Substitutions in an antibody Fv directed at a Limnohabitans 4Fe-4S ferredoxin

The target, a 4Fe-4S ferredoxin from an unclassified Limnohabitans, is represented by this sequence: MKLPHIHTPRCTGCGWCVAACPPGVLSLQVVAWRKHAVLHDQQGCTGCSLCERRCPFGVITMVKTPQPVKPQA

The starting Fv has these heavy and light variable domains: VH: QVQLQQSGAELARPGASVKLSCKASGYTFDLAFISWVKQRTGQGLEWIGENRILSGKVYHNEKFRGKATLTADKSSSTAYVQLSSLTSEDSAVYFCARFNWREFSYYWGQGTLVTVSA VL: DVLMTQTPLSLPVSLGDQASISCRSSQSLLLSKDFTLLEWYLQKPGQSPKLLIYKASNRFSGVPDRFSGSGSGTDFTLKISRVEAEDLGVYYCFQNYGYTSTFGGGTKLEIK

Modelled complex:
């Protein structure tokens, strides 16, 4: 299954992908004074790709599921 | 400033194929998407599809599935639409466009006229 | 695909008139609060289309305040409070919901 990968350095935090996510697994978070999208519930993602379609800046891509990794910070 | 420069007019015979280009400058090409729009003379706008350059994902209007193939070459910052099995219905101006949320505008190419005649 | 029905096809006006253009979608364009994926464009003769309104009611930068968009769900309206010569051309609504996008059929705003 493919999951959304967000290129956070160039994400503007516009919120279009969050609005477009039917299961609600994306959110906007502020990190180091920058608002950007985050996949907060990987297990809830259906792989529908609507978030990729909705990103006006093209910074979301659907990638094959990586192995789960522990949070780093 | 962003500019989209489209290839020159095409004259083709029925049954042929043509490949139209849209060269981008003034921005990072692979972090955008390129949309393609058809307009027949005196007619309205029809959305053909879009190419999400970073992923290579293409979204199509079903009307154009099999008619229009969207591709891109990141090294030359150029997007393409190939029109196959041309008929007179394919005679139109073809626009490429890119939306930029930060500037709140689409950047449009100048259009490419395709004329299909026997 | 989402069908977009635009009326009227032609709208003859005198300069200074109020103009109203309607657009109906075959399904709701509302993603969430404040996110309705409907846009309005103006195409003048010989030019590429220009964005007027996004998210149903937001004027694009530099667009005069005589242009206003309204509506939600499936029914949308573009209004021009006092038509000027520079407003003449063909207006299109455009949906960007789901996996595809669709233009309305267009409305030609022209002098009587």
């Amino acid at each position: 299954m493919k999951l959304p990968h967000i290129h956070t350095p160039r994400c503007t935090g516009c919120g279009w992908c969050v609005a477009a996510c039917p299961p609600g697994v994306l959110s906007l978070q502020v990190v180091a004074w920058r608002k950007h999208a985050v996949l907060h519930d990987q297990q809830g993602c259906t792989g529908c790709s609507l978030c990729e379609r909705r990103c006006p800046f093209g910074v979301i891509t659907m990638v094959k599921t990586p192995q789960p990794v522990k949070p780093q910070a | 400033q962003v500019q989209l420069q489209q290839s020159g007019a095409e004259l083709a015979r029925p049954g042929a194929s043509v490949k139209l280009s849209c060269k981008a400058s003034g921005y990072t090409f692979d972090l955008a998407f390129i949309s393609w729009v058809k307009q027949r003379t005196g007619q309205g706008l029809e959305w053909i599809g879009e190419n999400r350059i970073l992923s290579g994902k293409v979204y199509h209007n079903e009307k154009f599935r099999g008619k229009a193939t969207l591709t891109a070459d990141k090294s030359s910052s150029t997007a393409y639409v190939q029109l196959s099995s041309l008929t007179s219905e394919d005679s139109a101006v073809y626009f490429c466009a890119r939306f930029n949320w930060r500037e709140f505008s689409y950047y449009w190419g100048q259009g490419t006229l395709v004329t299909v005649s026997a | 695909d989402v069908l977009m029905t635009q009326t009227p096809l032609s709208l003859p006006v005198s300069l200074g008139d109020q103009a109203s253009i309607s657009c109906r979608s075959s399904q709701s364009l509302l993603l969430s609060k404040d996110f309705t994926l409907l846009e309005w464009y103006l195409q003048k003769p010989g030019q590429s289309p220009k964005l007027l309104i996004y998210k149903a009611s937001n004027r694009f930068s530099g667009v005069p305040d005589r242009f206003s968009g309204s509506g939600s769900g499936t029914d949308f309206t573009l209004k021009i409070s006092r038509v000027e010569a520079e407003d003449l051309g063909v207006y299109y609504c455009f949906q960007n919901y789901g996996y595809t996008s669709t233009f309305g059929g267009g409305t030609k705003l022209e002098i009587k």

The site centres on target R53 and R54, at the end of a helix, and the following loop through P56 and F57. Heavy E50 forms a salt bridge with R53, and light CDR3 hydrogen bonds to both arginines. Heavy W101 lies against C14, W16, P56 and F57, while light CDR1 covers W16, A19 and A20.

Binder residues are marked heavy or light, unmarked residues belong to the target, and numbering is sequential along each chain. Each mutant is built on and compared with the reference, the best design so far. All structures and outcomes here are computed, not measured.

Binding after heavy L31R is predicted to be weaker. The leucine only grazes target F57, and the mutant cannot be placed reliably on the target, so the contacts offer no explanation. The starting design remains the reference.

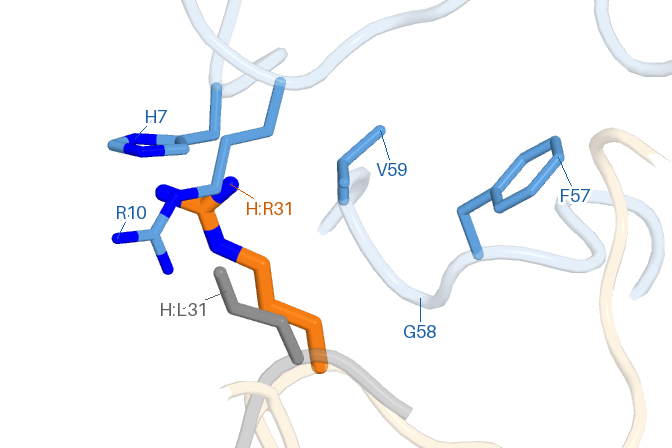
Heavy L31R is overlaid on the reference pose, with the old side chain gray, the new one orange and target H7, R10 and F57 blue. In every panel, a dashed line is a polar contact in that particular model; some don't hold up in repeat predictions, and the text doesn't count them.

The modelled grip of the heavy F33V mutant on the target tightens. Phenylalanine rests on P56, whereas valine only skims the loop from C55 to G58. Heavy L31 gains contact with H7, and heavy R52 with E52, suggesting that the smaller side chain lets its neighbours settle closer. This mutant becomes the reference.

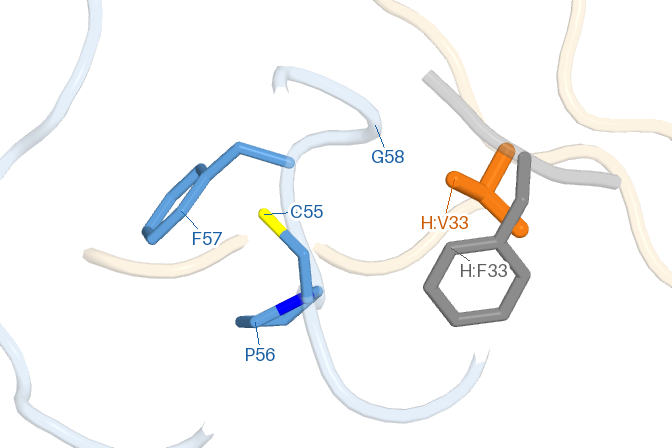
Heavy F33V is shown beside target C55, P56, F57 and G58.

When heavy S55Y is put into the binder, predicted affinity rises sharply. Serine reaches only T61, while tyrosine also lies against H7 and V59 and hydrogen bonds to H5. Heavy L54 now meets H7 and G58, and heavy D30 pairs with R10, although the neighbouring contacts gained with heavy F33V lapse. The long ring and polar tip appear to extend the interface usefully, and the substitution is carried forward.

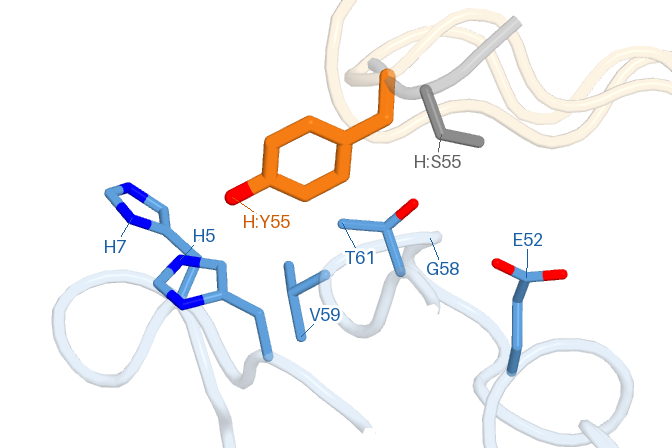
Heavy S55Y is shown with target H5, H7, V59 and T61.

Adding light Y99T is expected to make binding weaker. Tyrosine covers C48, S49 and L50 and hydrogen bonds to the C48 backbone; threonine offers only a bond from its own backbone to R53. Light T100 gains a similar bond, while light G98 loses one to R54. Threonine is probably too short to replace the ring.

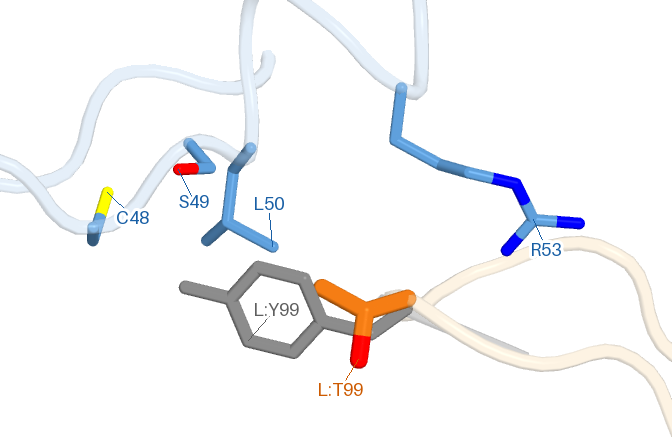
Light Y99T is shown with target C48, S49, L50 and R53.

Introducing light L31W/G98D greatly lowers predicted affinity. In the reference, light L31 fits against A19, A20 and R54, and the light G98 backbone bonds to R53 and R54. The mutant has no dependable pose. Crowding by tryptophan or loss of glycine's flexibility could be responsible, but their effects cannot be separated.

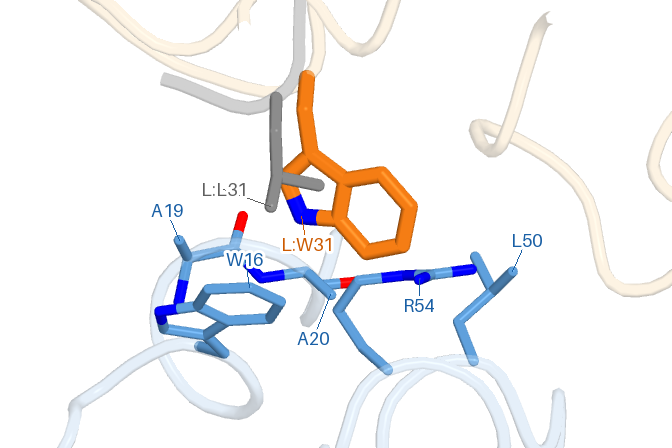
Light L31W is overlaid on the reference pose near target W16, A19, A20 and R54.

The heavy Y55A/light Y99L change badly hurts predicted binding. Alanine keeps T61 but gives up H5, H7 and V59. Leucine still covers S49 and L50 but loses the hydrogen bond and packing at C48. New contacts with R53, from the leucine backbone and heavy W47, apparently fail to compensate. Either missing tyrosine could account for the decline.

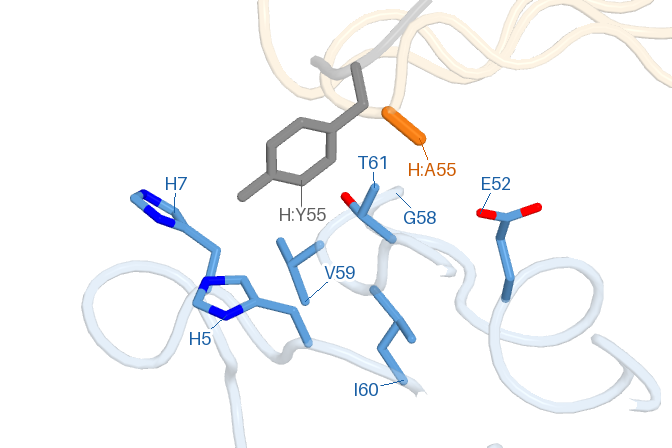
Heavy Y55A is shown with target H5, H7, V59 and T61.

Binding after heavy Y55W/light S101G is computed to be much weaker. Tryptophan touches H5, H7 and T61 but lacks tyrosine's hydrogen bond to H5 and its contact with V59. Glycine removes the serine's hydrogen bond to R53, and light G98 loses its bond to R54. With polar contacts lost in both regions, the cost of tryptophan alone is unknown.

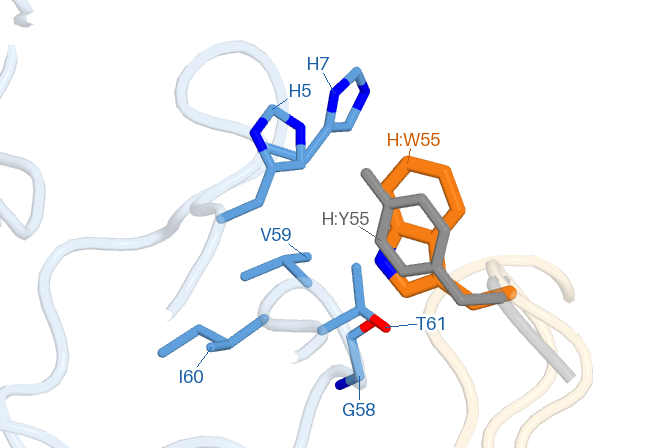
Heavy Y55W is shown against target H5, H7, V59 and T61.

The predicted grip of the heavy Y55K mutant loosens markedly. Of the tyrosine's partners, lysine retains only T61, and the surrounding contacts largely revert to those seen with serine, including loss of the heavy D30 salt bridge to R10. Length alone seems a poor substitute for a flat ring bearing a hydroxyl.

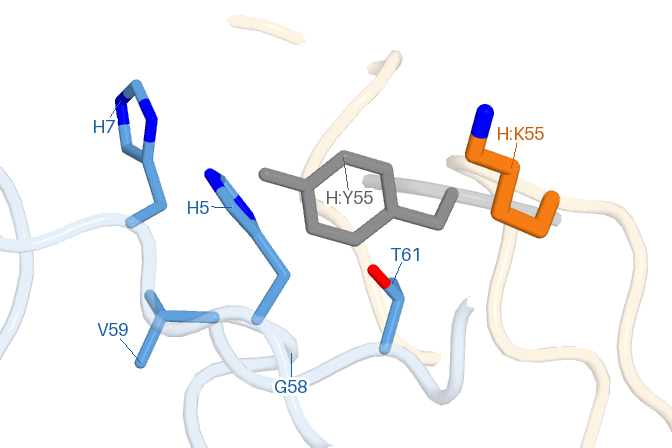
Heavy Y55K is shown with target H5, H7, G58, V59 and T61.

When heavy K57L is put into the binder, computed affinity falls steeply. Leucine keeps the contact with E52 and adds T61, but heavy L54 leaves H7 and light G98 loses its backbone bond to R53. A positive charge near the acidic E52 may matter, even though the reference shows no salt bridge there.

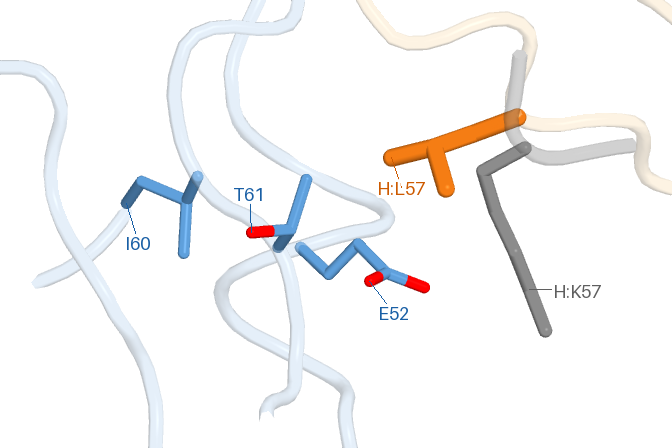
Heavy K57L is shown beside target E52, I60 and T61.

Adding heavy V33N is predicted to make binding far weaker. Where valine only brushes the loop, asparagine hydrogen bonds to the P56 backbone and contacts F57. However, heavy E50 loses its packing against R53, as do heavy K57 and heavy Y59 against E52. Closer engagement of the loop may pull these residues out of position.

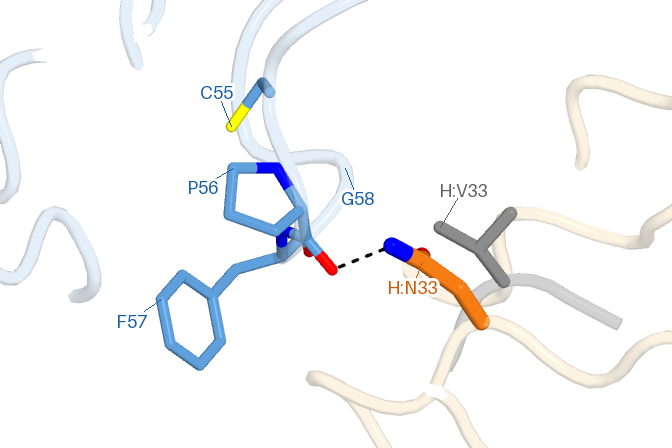
Heavy V33N is shown with target C55, P56, F57 and G58.

Introducing heavy R52A strongly lowers modelled affinity. Arginine lies along R53 and hydrogen bonds to the backbone of E52, R53 and C55, whereas alanine scarcely reaches G58. A new salt bridge from heavy K57 to E52 does not rescue the mutant. The backbone bonds appear to outweigh any repulsion between heavy R52 and target R53.

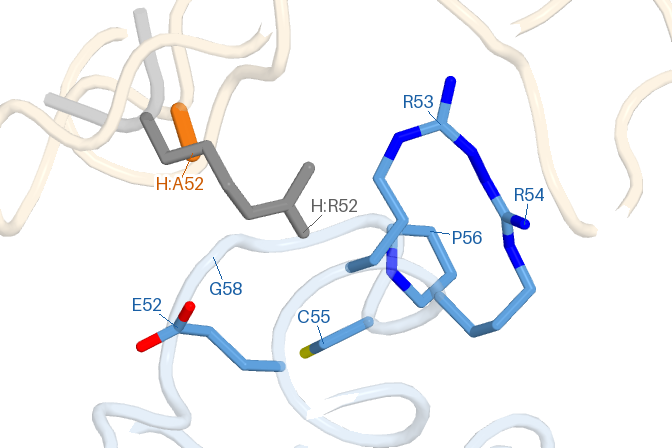
Heavy R52A is shown with target E52, R53, C55 and G58.

The heavy D30N/L31K change severely hurts predicted binding. Both original residues meet R10, the aspartate through a salt bridge and the leucine through packing. Removing a negative charge and adding a positive one beside an arginine is plausibly unfavourable, but the mutant's pose is too uncertain to confirm this or to single out either substitution.

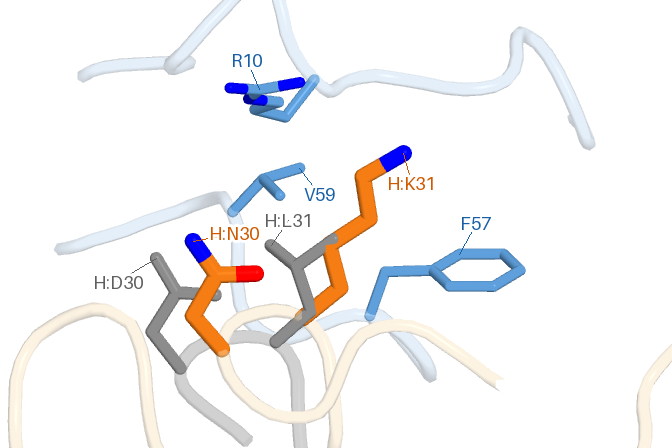
Heavy D30N/L31K is shown with target R10, F57 and V59.

Binding after light L31R is predicted to be about the same. Leucine contacts A19, A20 and R54, while arginine keeps only A20, and heavy F99 loses P56. The contacts do not explain why these losses are tolerated. The reference keeps its leucine.

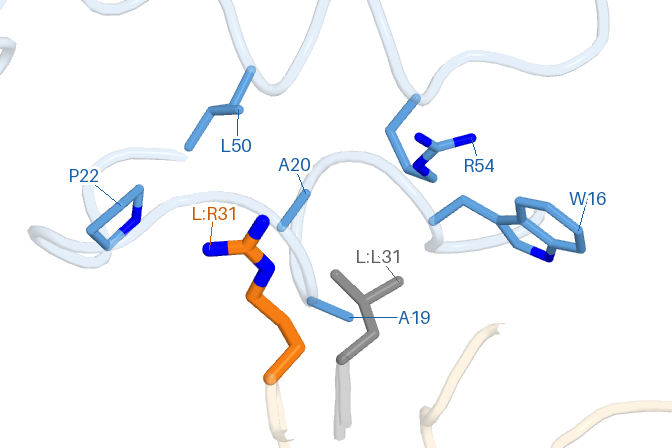
Light L31R is shown near target W16, A19, A20 and R54.

The computed grip of the heavy F104I/light Y97H mutant tightens. Isoleucine gives up the phenylalanine's contact with W16 and finds no stable partner, while histidine, like tyrosine, only skirts R53 and R54. Elsewhere, heavy N100 gains F57, and heavy W101 lies against R54 and bonds to its backbone. Heavy D30 loses R10, heavy L54 loses G58 and heavy F99 loses W16. The benefit may come from resettling heavy CDR3, though neither substitution can be credited alone. Both enter the reference.

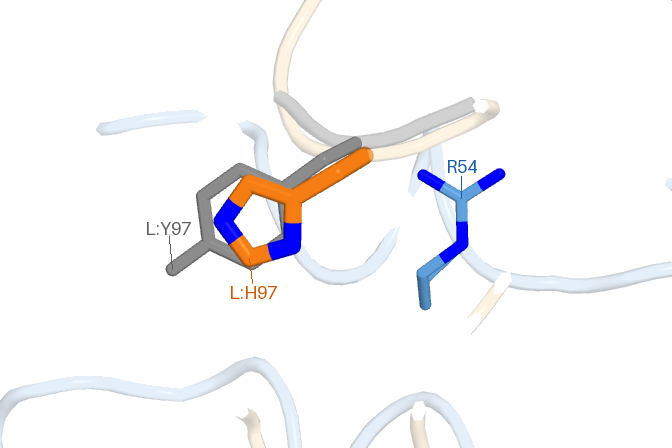
Light Y97H is shown beside target R54.

When heavy R52Q is put into the binder, predicted affinity falls substantially. Glutamine bonds to the E52 backbone and touches G58, but loses arginine's bonds to R53 and C55. The newly gained contacts of heavy N100 and heavy W101 also disappear, despite added salt bridges to R10 and E52. As with alanine, what seems to be missing is arginine's long reach and spread of hydrogen bond donors.

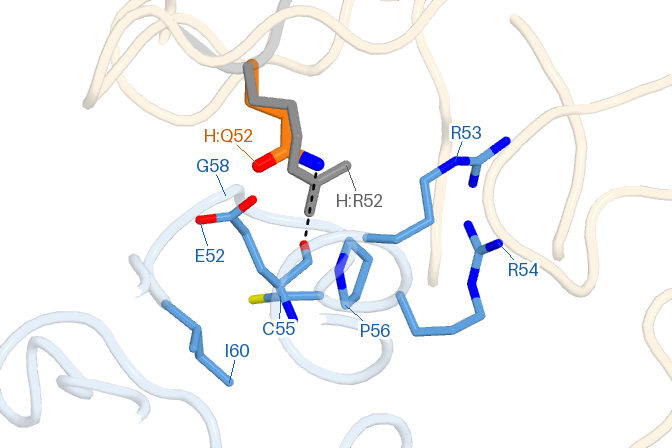
Heavy R52Q is shown with target E52, R53, C55 and G58.

Adding light F35Y is expected to make little difference to binding. The ring stays on W16 and A19, trading contact with G15 for a hydrogen bond to the C14 backbone, and heavy D30 regains R10. The new bond may merely repay the cost of taking a hydroxyl out of water. The substitution is not retained.

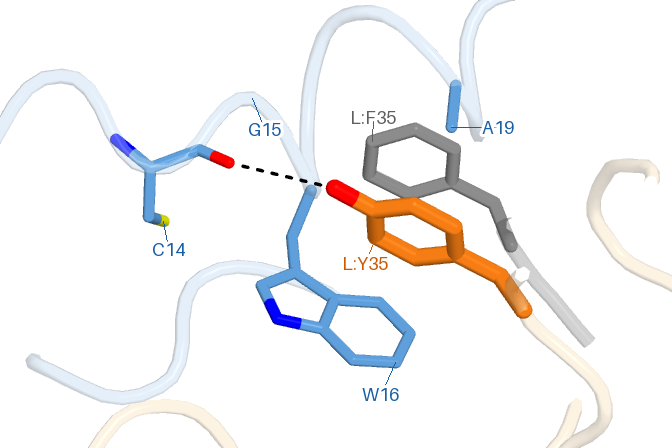
Light F35Y is shown with target C14, G15, W16 and A19.

Introducing heavy Y59S sharply lowers predicted affinity. Tyrosine hydrogen bonds to E52 and lies across E52 and R53, whereas serine hardly reaches R53. Some contacts form elsewhere, but heavy N100 loses F57, and heavy W101 loses W16 and its bond to R54. The tyrosine probably both holds the helix and steadies the wider interface.

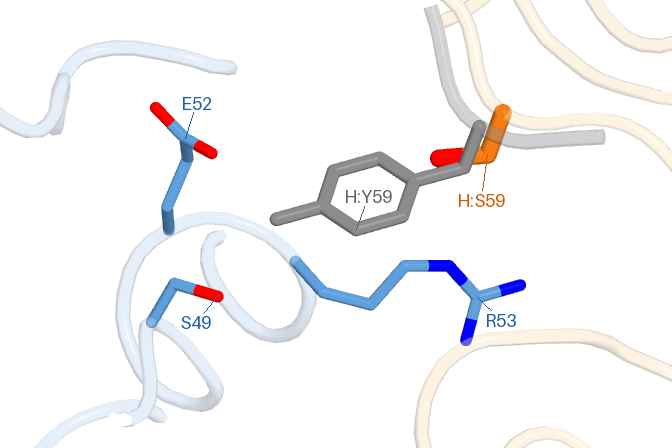
Heavy Y59S is shown with target S49, E52 and R53.

The heavy V33F change greatly hurts modelled binding. The restored phenylalanine presses against P56, F57 and G58, a loop that valine only skims. Heavy CDR3 contacts shift, heavy L31 loses F57, and heavy E50 loses its packing against R53. This agrees with the earlier opposite substitution and suggests that bulk here disturbs the surrounding fit.

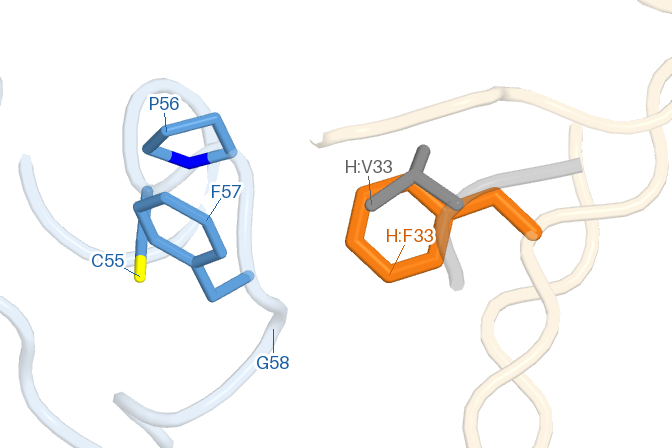
Heavy V33F is shown against target C55, P56, F57 and G58.

The best design overall carries heavy F33V/S55Y/F104I and light Y97H. Its interface is modelled with confidence, and it is predicted to bind far better than the starting Fv.

Its sequence is: VH: QVQLQQSGAELARPGASVKLSCKASGYTFDLAVISWVKQRTGQGLEWIGENRILYGKVYHNEKFRGKATLTADKSSSTAYVQLSSLTSEDSAVYFCARFNWREISYYWGQGTLVTVSA VL: DVLMTQTPLSLPVSLGDQASISCRSSQSLLLSKDFTLLEWYLQKPGQSPKLLIYKASNRFSGVPDRFSGSGSGTDFTLKISRVEAEDLGVYYCFQNHGYTSTFGGGTKLEIK

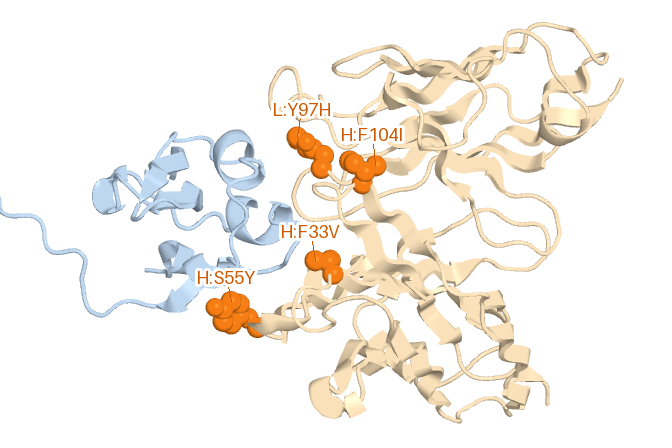
The final complex is shown with the target pale blue, the binder pale orange and the side chains that differ from the start as orange spheres.

The predictions favour a binder that surrounds target E52, R53 and R54 with polar partners. Arginine at heavy 52 bonds to the target backbone, tyrosine at heavy 59 holds E52, and lysine is preferred to leucine at heavy 57. Heavy E50, light N96, light G98 and light S101 complete this network, although none is tested alone. On either side, tyrosines are favoured at heavy 55, over V59 and T61, and at light 99, over C48 to L50. Heavy W101 and light CDR1 cover the surface around W16, where light 35 accepts phenylalanine or tyrosine and light 31 accepts leucine or arginine. Heavy 33 does best with the small, nonpolar valine, and heavy I104 with light H97 is favoured as a pair.

The predictions argue against shortening heavy R52 or the interface tyrosines, placing phenylalanine or asparagine at heavy 33, and putting positive charge at heavy 31 near target R10. An extra local contact is generally not favoured when it costs the existing hold on target E52 and R53.